Target, a DUF370 domain-containing protein from Ammonifex (the chain may be one domain of it): MLVHLGGDVTVHKKEIVAILNSEVGEAPSTKEFLRAMRDEGRLINLAGESKRRSIVITSDKVYITYLSCSALKRRAENLLLED
Binder, a 94-residue minibinder, as it stood before any substitution: SLSEKEIEEILNGVKEILKKYFGIEFEDEGYLYIAKEMLKEDPEEYLRNLLKYVKNSFRGSKEDRKEVYNALKEVFGKYLPDAEKIVEEFLKEQ

Predicted structure:
Amino acid sequence: MLVHLGGDVTVHKKEIVAILNSEVGEAPSTKEFLRAMRDEGRLINLAGESKRRSIVITSDKVYITYLSCSALKRRAENLLLED
Amino acid sequence: SLSEKEIEEILNGVKEILKKYFGIEFEDEGYLYIAKEMLKEDPEEYLRNLLKYVKNSFRGSKEDRKEVYNALKEVFGKYLPDAEKIVEEFLKEQ
């Protein structure tokens, strides 16, 4: 079961640990976490120049996306389109 | 299958563990929706995913990482019979 995070990027729903609002990323401790992921090459910015709306934490990588938390939730819940 | 109350207790425990050991700040309900659905569908798999996340992302000592694994065991073990076995697999692989 795949969840689109923006662009051509998908992840398995099972790999998702948490989805954060991007405003959470402004906290000093969360910024430090994101910097560590970037330094290790595990932070993937899908938003580019677009507004950063969500941070998706998976067991492997962390993604910054232009999709809102509610949009990501709807994509993860849409079981009828699994074909 | 977990009740809604049991799911909320597990999610609160996970939130506190991620905050304590990884510095991740949460807004009140922002992350819970997808994790809540995963706990409804396959709580053992969600636990395995969290343990893999800790294995891949925790930067403290191995002893401190074991502390994180054991914290997850306590949180999930209240309601999942297989939680201890699953966590022990990760404790042995260190």

All structures and all binding outcomes in these notes were computed; nothing was measured at the bench. Each trial altered the parent sequence, meaning the best-ranked design up to that point, and was compared with it.

The site on the target combined a greasy floor with a charged rim. Val17, Ala18, Ile19 and Leu20 lay on one strand and Ile57 on another, with Phe33 on a nearby helix. Around them stood Lys13, Lys14 and Glu15 on one helix, Glu40 on a second, and Lys73, Ala76 and Glu77 on a third; Arg42 sat in a loop. The binder covered this surface with the loop at residues 23 to 27, then helix 2 (Tyr31 to Glu41), then helix 3 (Tyr46 to Ser57), and finally Arg59 in the loop beyond.

Trial 1 carried two substitutions, p.Glu37Val and p.Asn49Lys. In the parent sequence, Glu37 on helix 2 formed a salt bridge with target Lys13 and also lay near Glu77, a like charge. Asn49 on helix 3 used its side chain to hydrogen-bond the backbone of target Lys14, Glu15 and Ile16, and it also reached Ser59. What p.Glu37Val and p.Asn49Lys produced together, where the target was concerned, was predicted to be much weaker binding. The model gave no placement reliable enough to read contacts from. Valine cannot form the salt bridge to Lys13, and lysine brought a positive charge close to Lys14; either may have contributed, and the pair cannot be separated here. The parent sequence was kept.

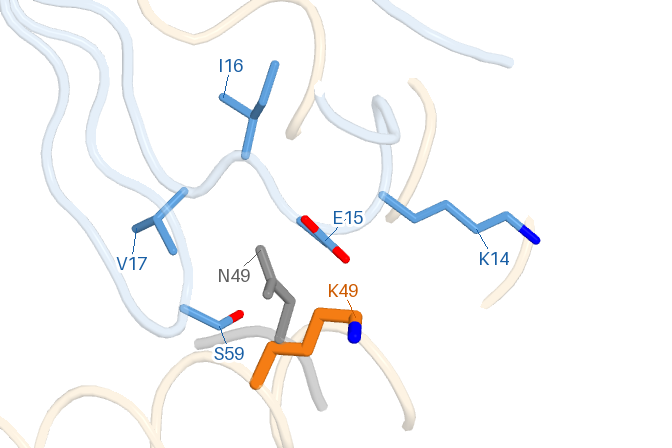
Close-up of p.Asn49Lys beside target residues Lys14, Glu15, Ile16, Val17 and Ser59, with the old side chain in gray, the new one in orange and the target in blue. Each close-up shows one of several predicted models, with close polar atoms joined by dashes; only those that persist from model to model count as bonds in the text.

Trial 2 carried p.Phe26Arg. Phe26, in the binder's loop, lay against target Ala18 and Leu20, part of the greasy floor. The substitution likely made the binder, relative to the parent sequence, a looser one by prediction. Arg26 made only faint contact with Leu20 and Val24. Elsewhere, binder Asp28 came to rest on Cys69, while Asn49 lost its contacts with Glu15 and Ser59. The probable reason is that a charged side chain is a poor substitute for an aromatic ring against nonpolar residues. The parent sequence stayed as it was.

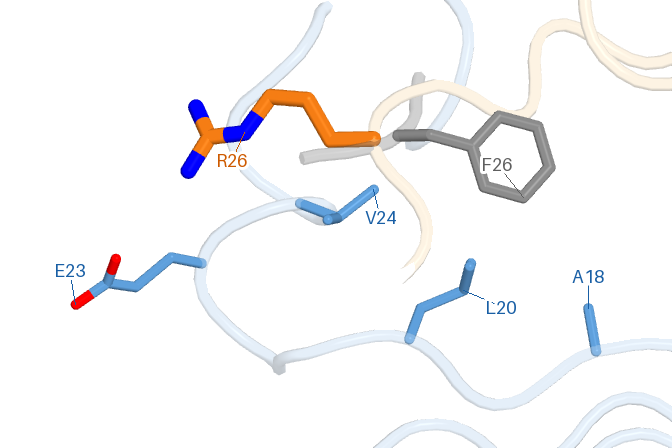
Close-up of p.Phe26Arg with target residues Ala18, Leu20, Glu23 and Val24.

Trial 3 paired p.Phe22Thr with p.Ile34Leu. Phe22, at the end of helix 1, made only marginal contact with target Ser29 and Phe33. Ile34, on helix 2, was far more engaged, packing against Ile16, Ile19, Lys73 and Ala76. Once the two substitutions were introduced, the predicted interaction between binder and target weakened. Thr22 touched the same two residues as lightly as Phe22 had, whereas Leu34 kept only Ile19. Away from these positions, Ile24 lost Ile57 and Glu37 lost its salt bridge with Lys13, though Ser57 and Arg59 picked up contacts with Met37 and Ala36. The thinner packing at position 34 may have mattered, but the trial does not isolate it from the change at position 22. The parent sequence was retained.

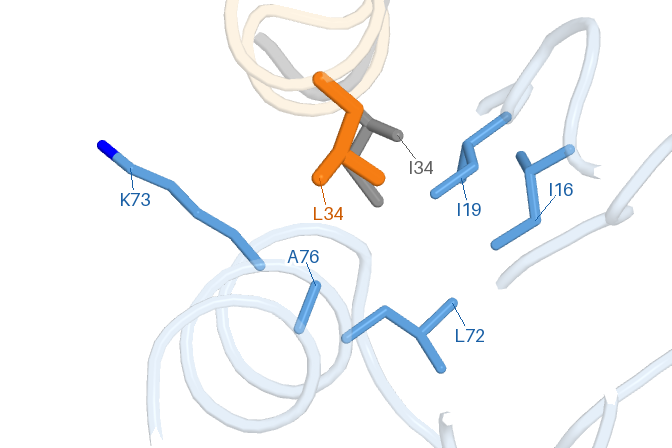
Close-up of p.Ile34Leu with target residues Ile16, Ile19, Leu72, Lys73 and Ala76.

Trial 4 carried p.Ser57Gln. Ser57, near the end of helix 3, hydrogen-bonded target Arg42 through its short side chain. The variant was built from the parent sequence and, toward the target, was predicted to be the weaker binder. Gln57 gave up Arg42, yet it packed against Met37 and its side chain hydrogen-bonded the backbone of Thr58 and Asp60. Tyr31 and Leu32 also gained contacts, with Ile19 and Ala18 respectively, while binder Glu27 came close to target Glu23, a like charge. On balance the list of contacts grew, so it does not explain the poorer result. The parent sequence was unchanged.

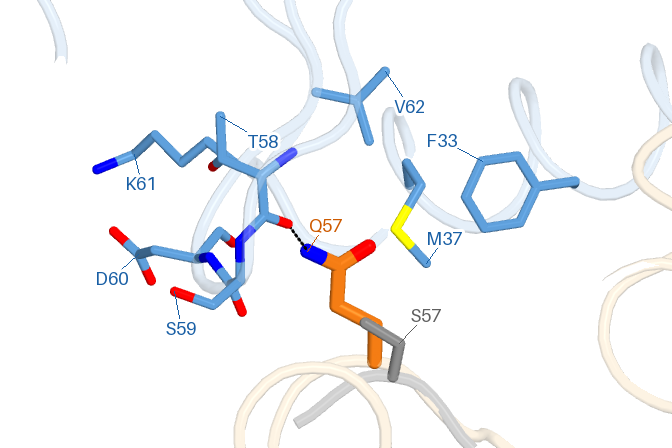
Close-up of p.Ser57Gln with target residues Phe33, Met37, Thr58, Ser59, Asp60, Lys61 and Val62.

Trial 5 returned to position 49, this time with p.Asn49Asp alone. The parent sequence still had the asparagine there, with its side-chain hydrogen bonds to the backbone of Lys14, Glu15 and Ile16 and its contact with Ser59. The substitution could be thought of as a severe downgrade to predicted binding. Again the model did not settle on a dependable arrangement, so the new contacts are unknown. Aspartate is nearly the same size as asparagine but negatively charged, and the proximity of target Glu15 offers a possible reason for the loss. The parent sequence went forward without it.

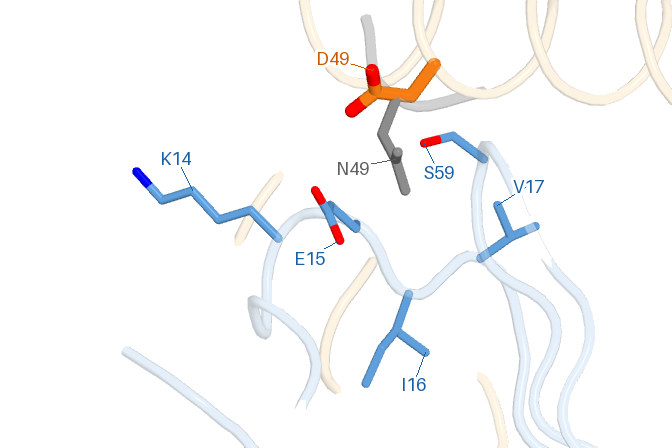
Close-up of p.Asn49Asp with target residues Lys14, Glu15, Ile16, Val17 and Ser59.

Trial 6 combined p.Ile34Phe and p.Tyr53Thr. Ile34 packed against target Ile16, Ile19, Lys73 and Ala76, as before. Tyr53, on helix 3, lay over Val17, Phe33, Ile57 and Ser59. What the two substitutions produced together, where the target was concerned, was predicted to be tighter binding. Phe34 reached Lys13, Ile16, Ile19 and Ala76, while Thr53 had only slight contact with Val17, Thr58 and Ser59. Phe22 now packed on Phe33, and Tyr31 gained a backbone-to-backbone hydrogen bond with Ile19 and packing on Val24. Asn49 kept Lys14 but lost Glu15 and Ser59. The larger aromatic surface at position 34 is a plausible source of the gain, since Thr53 touched less than Tyr53 had, but the pair was never split. Both substitutions entered the parent sequence.

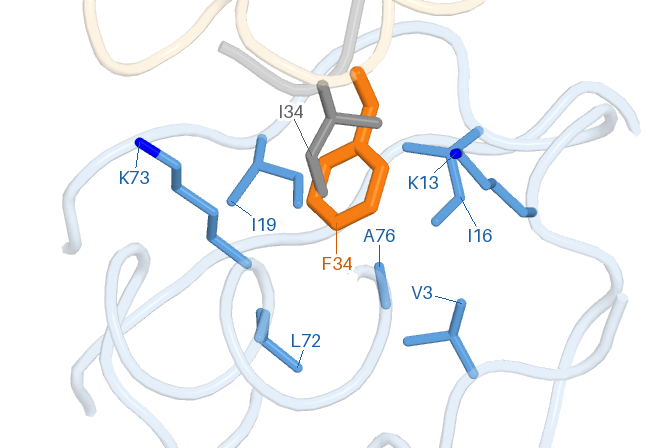
Close-up of p.Ile34Phe with target residues Val3, Lys13, Ile16, Ile19, Leu72, Lys73 and Ala76.

Trial 7 placed p.Asn49Asp in this new parent sequence, where the side chain of Asn49 now hydrogen-bonded only the backbone of target Lys14. The substitution likely made the binder, relative to the parent sequence, a looser one by prediction. This time the contacts could be read: Asp49 sat near Lys14, Glu15, Val17 and Ser59 but engaged none of them firmly, and the hydrogen bond to Lys14 was gone. Binder Arg59 also came close to target Arg42, a like charge. The lost hydrogen bond, together with a negative charge near Glu15, probably accounts for the result. The parent sequence kept Asn49.

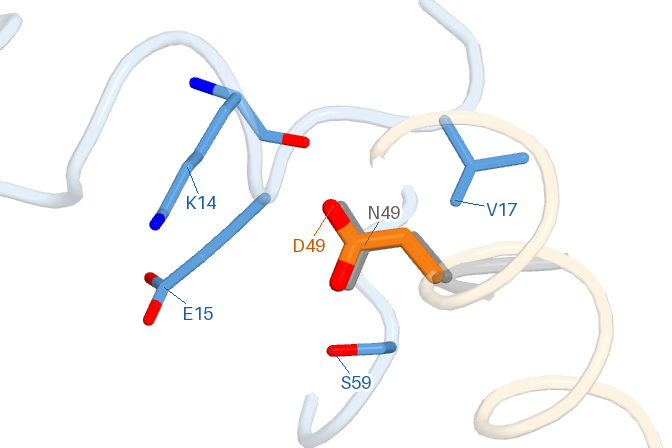
Close-up of p.Asn49Asp in the later parent sequence, with target residues Lys14, Glu15, Val17 and Ser59.

Trial 8 carried p.Tyr31Arg. Tyr31, at the start of helix 2, shared a backbone-to-backbone hydrogen bond with target Ile19 and spread its ring over Ile19, Leu20, Asn21, Val24 and Cys69. Once the substitution was introduced, the predicted interaction between binder and target weakened. Arg31 only grazed Ile19, Leu20 and Asn21, and the backbone pairing with Ile19 was lost. Neighboring Tyr33 moved onto Ile19 and Cys69, which evidently did not make up the difference. A flexible, charged chain likely covered this mostly nonpolar patch less well than an aromatic ring. The parent sequence was left alone.

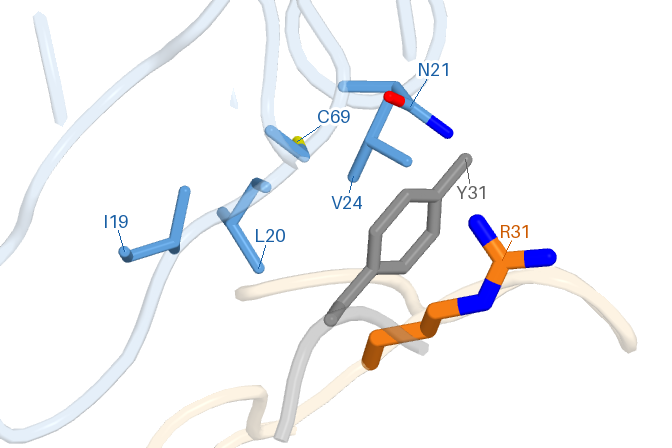
Close-up of p.Tyr31Arg with target residues Ile19, Leu20, Asn21, Val24 and Cys69.

Trial 9 joined p.Glu25Lys and p.Glu41Asp. Glu25, in the loop, packed against target Ala27, and its backbone hydrogen-bonded Thr30. Glu41, on helix 2, held a salt bridge with Lys13. The double variant was built from the parent sequence and, toward the target, was predicted to be the weaker binder. Lys25 made only light contact with Val24, Ala27 and Thr30, and Asp41 had no lasting contact with the target. Ser57 also lost its hydrogen bond to Arg42, though Asn49 and Asn56 gained packing on Ser59 and Arg42. Aspartate has the same charge as glutamate on a shorter side chain, which may be why Lys13 went unpaired; how much each substitution cost remains open. Neither was adopted.

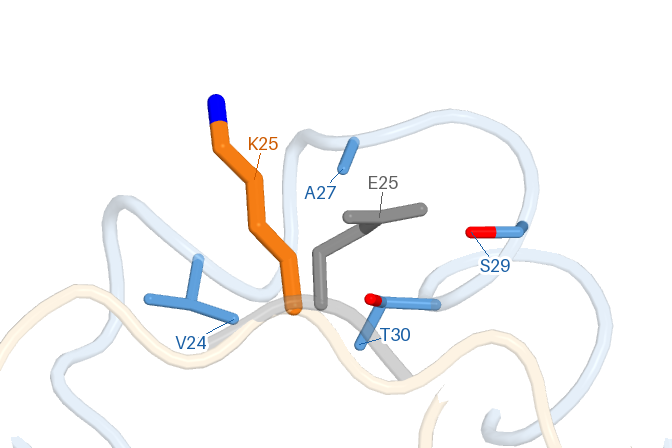
Close-up of p.Glu25Lys with target residues Val24, Ala27, Ser29 and Thr30.

Trial 10 carried p.Gly23Ala. Gly23 opened the loop, and its backbone hydrogen-bonded target Ser29 and Thr30, including a backbone-to-backbone bond with Thr30. The substitution could be thought of as a downgrade to predicted binding. Ala23 kept the backbone bond to Ser29 and the backbone pairing with Thr30, but a further bond to Thr30 disappeared, and the new methyl group pressed against Ser29. Even this small addition of bulk may have disturbed a close backbone contact. The parent sequence retained the glycine.

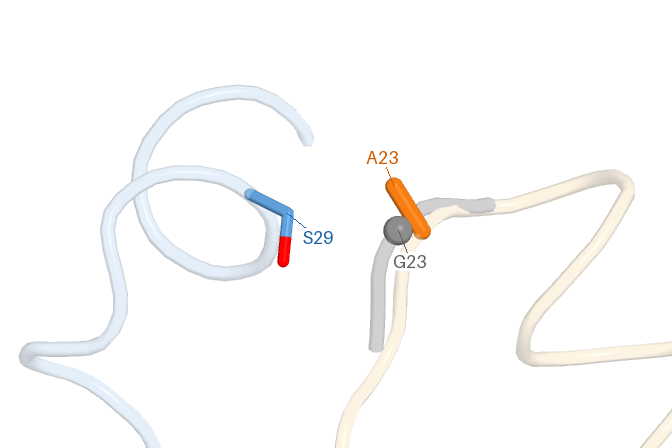
Close-up of p.Gly23Ala with target residue Ser29.

Trial 11 carried p.Arg59Glu, a reversal of charge. Arg59, in the loop after helix 3, packed on target Glu40 and formed a salt bridge with it. What the substitution produced, where the target was concerned, was predicted to be weaker binding. Glu59 found a new partner, a salt bridge with Arg42, and Asn56 packed on that same arginine. In exchange, the bridge to Glu40 was lost, along with Ser57's contacts with Met37 and Arg42 and Glu27's packing on Val24. One salt bridge replaced another, so the loss probably owes more to the contacts that vanished around it. Arg59 stayed in the parent sequence.

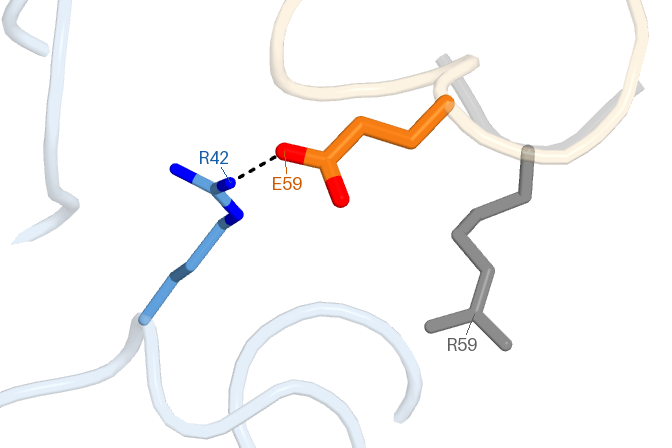
Close-up of p.Arg59Glu with target residue Arg42, the old binder laid onto the new pose.

Trial 12 carried p.Asn49Thr. In the parent sequence the side chain of Asn49 still held its single hydrogen bond to the backbone of target Lys14. The substitution likely made the binder, relative to the parent sequence, a much tighter one by prediction. Thr49 preserved the hydrogen bond to Lys14 and also packed on Glu15. Farther away, Glu25 gained a hydrogen bond to Ser29, Phe34 packed on Val3 and Thr53 packed on Val17, while Tyr31 let go of Val24. Threonine is uncharged and carries both a hydroxyl and a methyl group, so it could plausibly serve the polar and the packing contact at once. Thr49 joined Phe34 and Thr53 in the parent sequence.

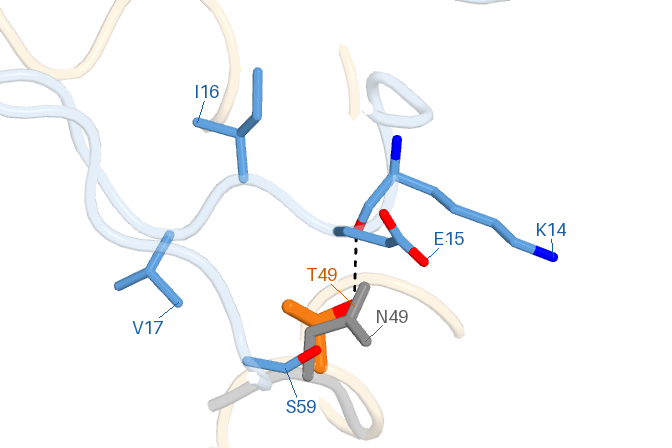
Close-up of p.Asn49Thr with target residues Lys14, Glu15, Ile16, Val17 and Ser59.

Trial 13 carried p.Tyr33Phe, which removed a single hydroxyl group. Tyr33, on helix 2, packed on target Lys73 and hydrogen-bonded Glu77. Once the substitution was introduced, the predicted interaction between binder and target persisted essentially unaltered. Phe33 still packed on Lys73 but had no hydrogen bond to Glu77, and Arg59 was no longer crowded against Arg42. The ring's contact with Lys73 seems to have been worth more than the bond at the rim. With no gain to carry forward, the parent sequence kept Tyr33.

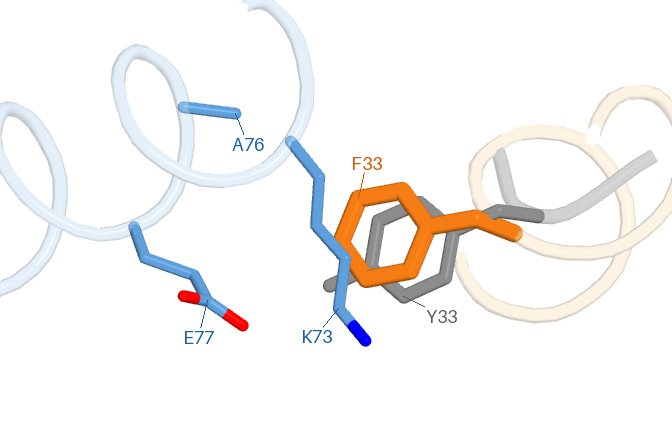
Close-up of p.Tyr33Phe with target residues Lys73, Ala76 and Glu77.

Trial 14 carried p.Leu32Ile, an exchange of one greasy side chain for another of the same size. Leu32, on helix 2, packed on target Ala18. The variant was built from the parent sequence and, toward the target, was predicted to be neither clearly stronger nor clearly weaker. Ile32 made no lasting contact, and Tyr31 lost its packing on Asn21 and Cys69. Those losses would suggest a penalty, so the contacts do not explain why the result held level. The parent sequence was not changed.

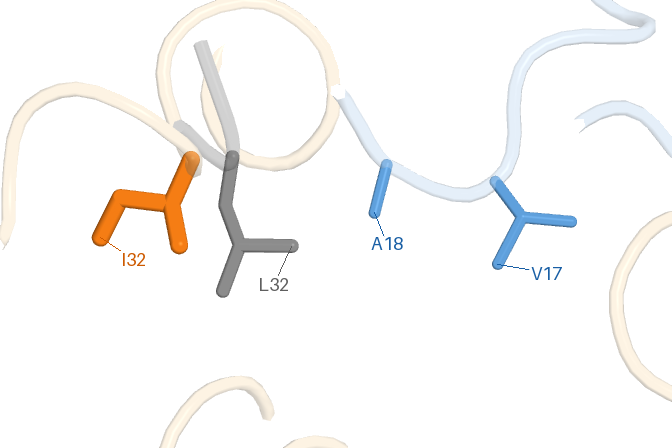
Close-up of p.Leu32Ile with target residues Val17 and Ala18.

Trial 15 carried p.Tyr33Pro, at the position where Tyr33 packed on target Lys73 and hydrogen-bonded Glu77. The substitution could be thought of as a severe downgrade to predicted binding. Pro33 itself touched Ala18, Ile19 and Lys73, and binder Glu45 gained a salt bridge with Lys14. Meanwhile Phe26 lost Ala18, Tyr31 lost Asn21 and Phe34 lost Val3. Proline fits poorly within most helices, so a disturbance of helix 2 is the likely reason, especially as phenylalanine had been tolerated at the same place. The parent sequence stood.

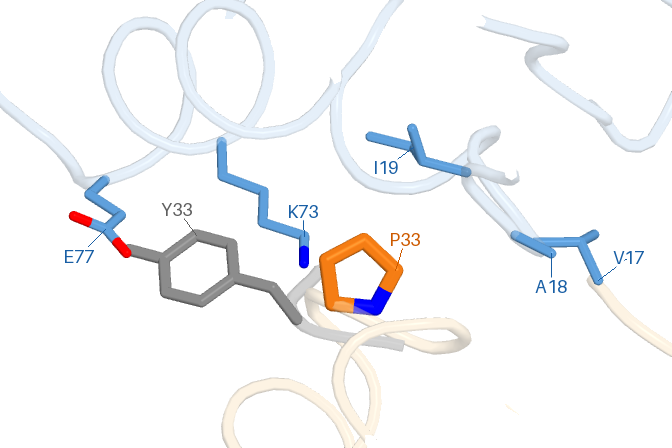
Close-up of p.Tyr33Pro with target residues Val17, Ala18, Ile19, Lys73 and Glu77.

Trial 16 carried p.Gly23Thr. The glycine's backbone still hydrogen-bonded target Ser29 and Thr30. What the substitution produced, where the target was concerned, was predicted to be much weaker binding. Thr23 kept backbone bonds to both residues, and its side chain added a hydrogen bond to the backbone of Ser29 as well as packing there. However, Ile24 came off Ile57 and Phe26 came off Ala18. The extra bulk probably shifted the loop, at the expense of its greasy neighbors. Gly23 remained in the parent sequence.

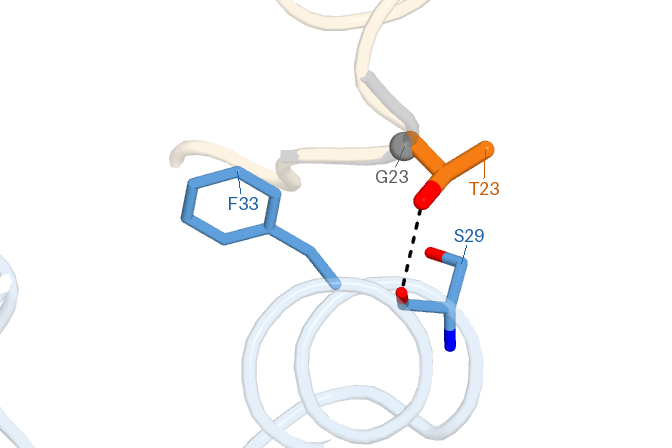
Close-up of p.Gly23Thr with target residues Ser29 and Phe33.

Trial 17 carried p.Thr49Leu. Thr49 hydrogen-bonded the backbone of target Lys14 through its side chain and packed on Glu15. The substitution likely made the binder, relative to the parent sequence, a looser one by prediction. Leu49 packed on Glu15, Val17 and Ser59, a wider contact than before, and Lys52 and Thr53 both gained Ser59. Yet the hydrogen bond to Lys14 was lost, as were Tyr33's bond to Glu77 and Phe34's packing on Val3. Leucine has no polar group to offer the Lys14 backbone, which is the likeliest reason. Thr49 was kept.

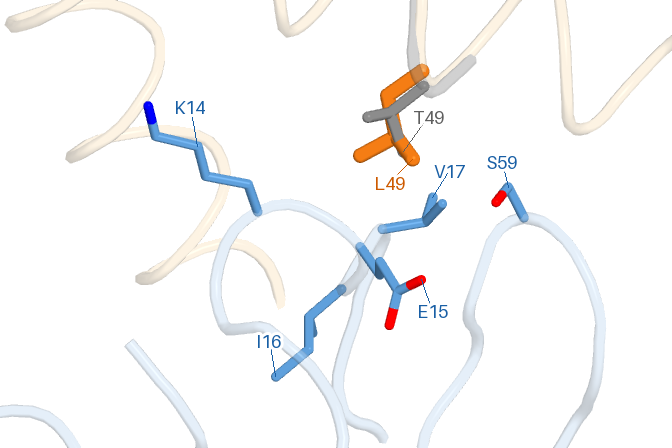
Close-up of p.Thr49Leu with target residues Lys14, Glu15, Ile16, Val17 and Ser59.

Trial 18 carried p.Thr53Phe. Thr53, on helix 3, packed only on target Val17. Once the substitution was introduced, the predicted interaction between binder and target strengthened. Phe53 packed on Val17, Phe33, Ile57 and Ser59, the same four residues that the original Tyr53 had covered. The gain probably came from an aromatic ring filling a largely nonpolar area that threonine had left open. Phe53 entered the parent sequence.

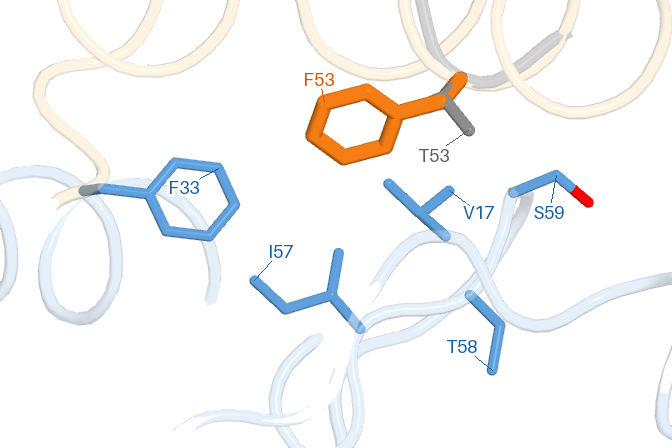
Close-up of p.Thr53Phe with target residues Val17, Phe33, Ile57, Thr58 and Ser59.

Trial 19 carried p.Met38Gln. Met38, on helix 2, packed on target Lys13 and Lys14. The variant was built from the parent sequence and, toward the target, was predicted to be neither stronger nor weaker to any clear degree. The side chain of Gln38 hydrogen-bonded the backbone of Lys13 and Lys14 and still packed on Lys14, but Glu37 lost its salt bridge with Lys13. The new polar contacts may simply have offset the lost one. The parent sequence kept Met38.

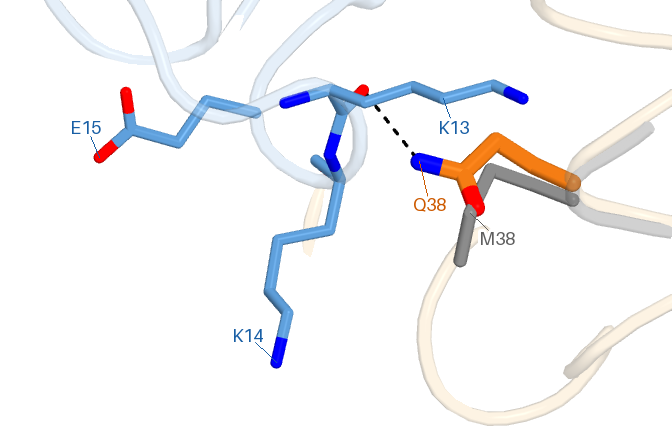
Close-up of p.Met38Gln with target residues Lys13, Lys14 and Glu15.

The best design overall was therefore the parent sequence left by trial 18, which differed from the starting binder by Phe34, Thr49 and Phe53 and was predicted to bind far better than it: SLSEKEIEEILNGVKEILKKYFGIEFEDEGYLYFAKEMLKEDPEEYLRTLLKFVKNSFRGSKEDRKEVYNALKEVFGKYLPDAEKIVEEFLKEQ

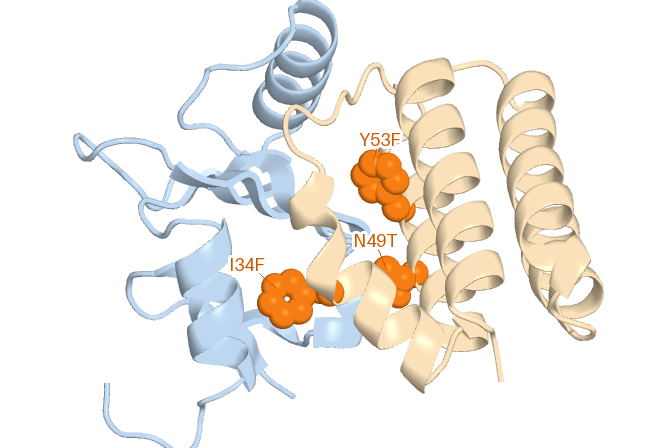
The whole final complex, with the target in pale blue, the binder in pale orange and the side chains that differ from the start shown as orange spheres.

Taken together, the predictions favored a binder that matched the target's greasy floor with aromatic side chains and met its rim with well-placed polar and charged ones. At position 53, phenylalanine was favored over threonine against Val17, Phe33 and Ile57; it was never compared directly with the original tyrosine. At position 34, phenylalanine came in with a favorable pair and leucine with an unfavorable one, so the preference for a broad ring near Ile16, Ile19 and Ala76 is suggestive only. Phe26 and Tyr31 were each favored over arginine, which argues against placing a long charged chain on those nonpolar patches.

Position 49 called for a small, uncharged side chain able to hydrogen-bond the backbone of Lys14. Threonine did best; aspartate fared poorly in two backgrounds, leucine lost the bond, and lysine failed only in company with another change. Position 23 favored glycine, with alanine worse and threonine much worse. At position 33 an aromatic ring sufficed, with or without its hydroxyl, while proline in that helix was strongly disfavored.

At the rim, Arg59 was favored opposite Glu40, and Ser57 was favored over glutamine near Arg42. Glu37 and Glu41 both paired with Lys13, but they were altered only alongside other residues, so keeping them is a cautious choice. Positions 32 and 38 tolerated the changes tried. The contact lists were an imperfect guide throughout: glutamine at 57 and leucine at 49 both touched more of the target and were still predicted to bind less well.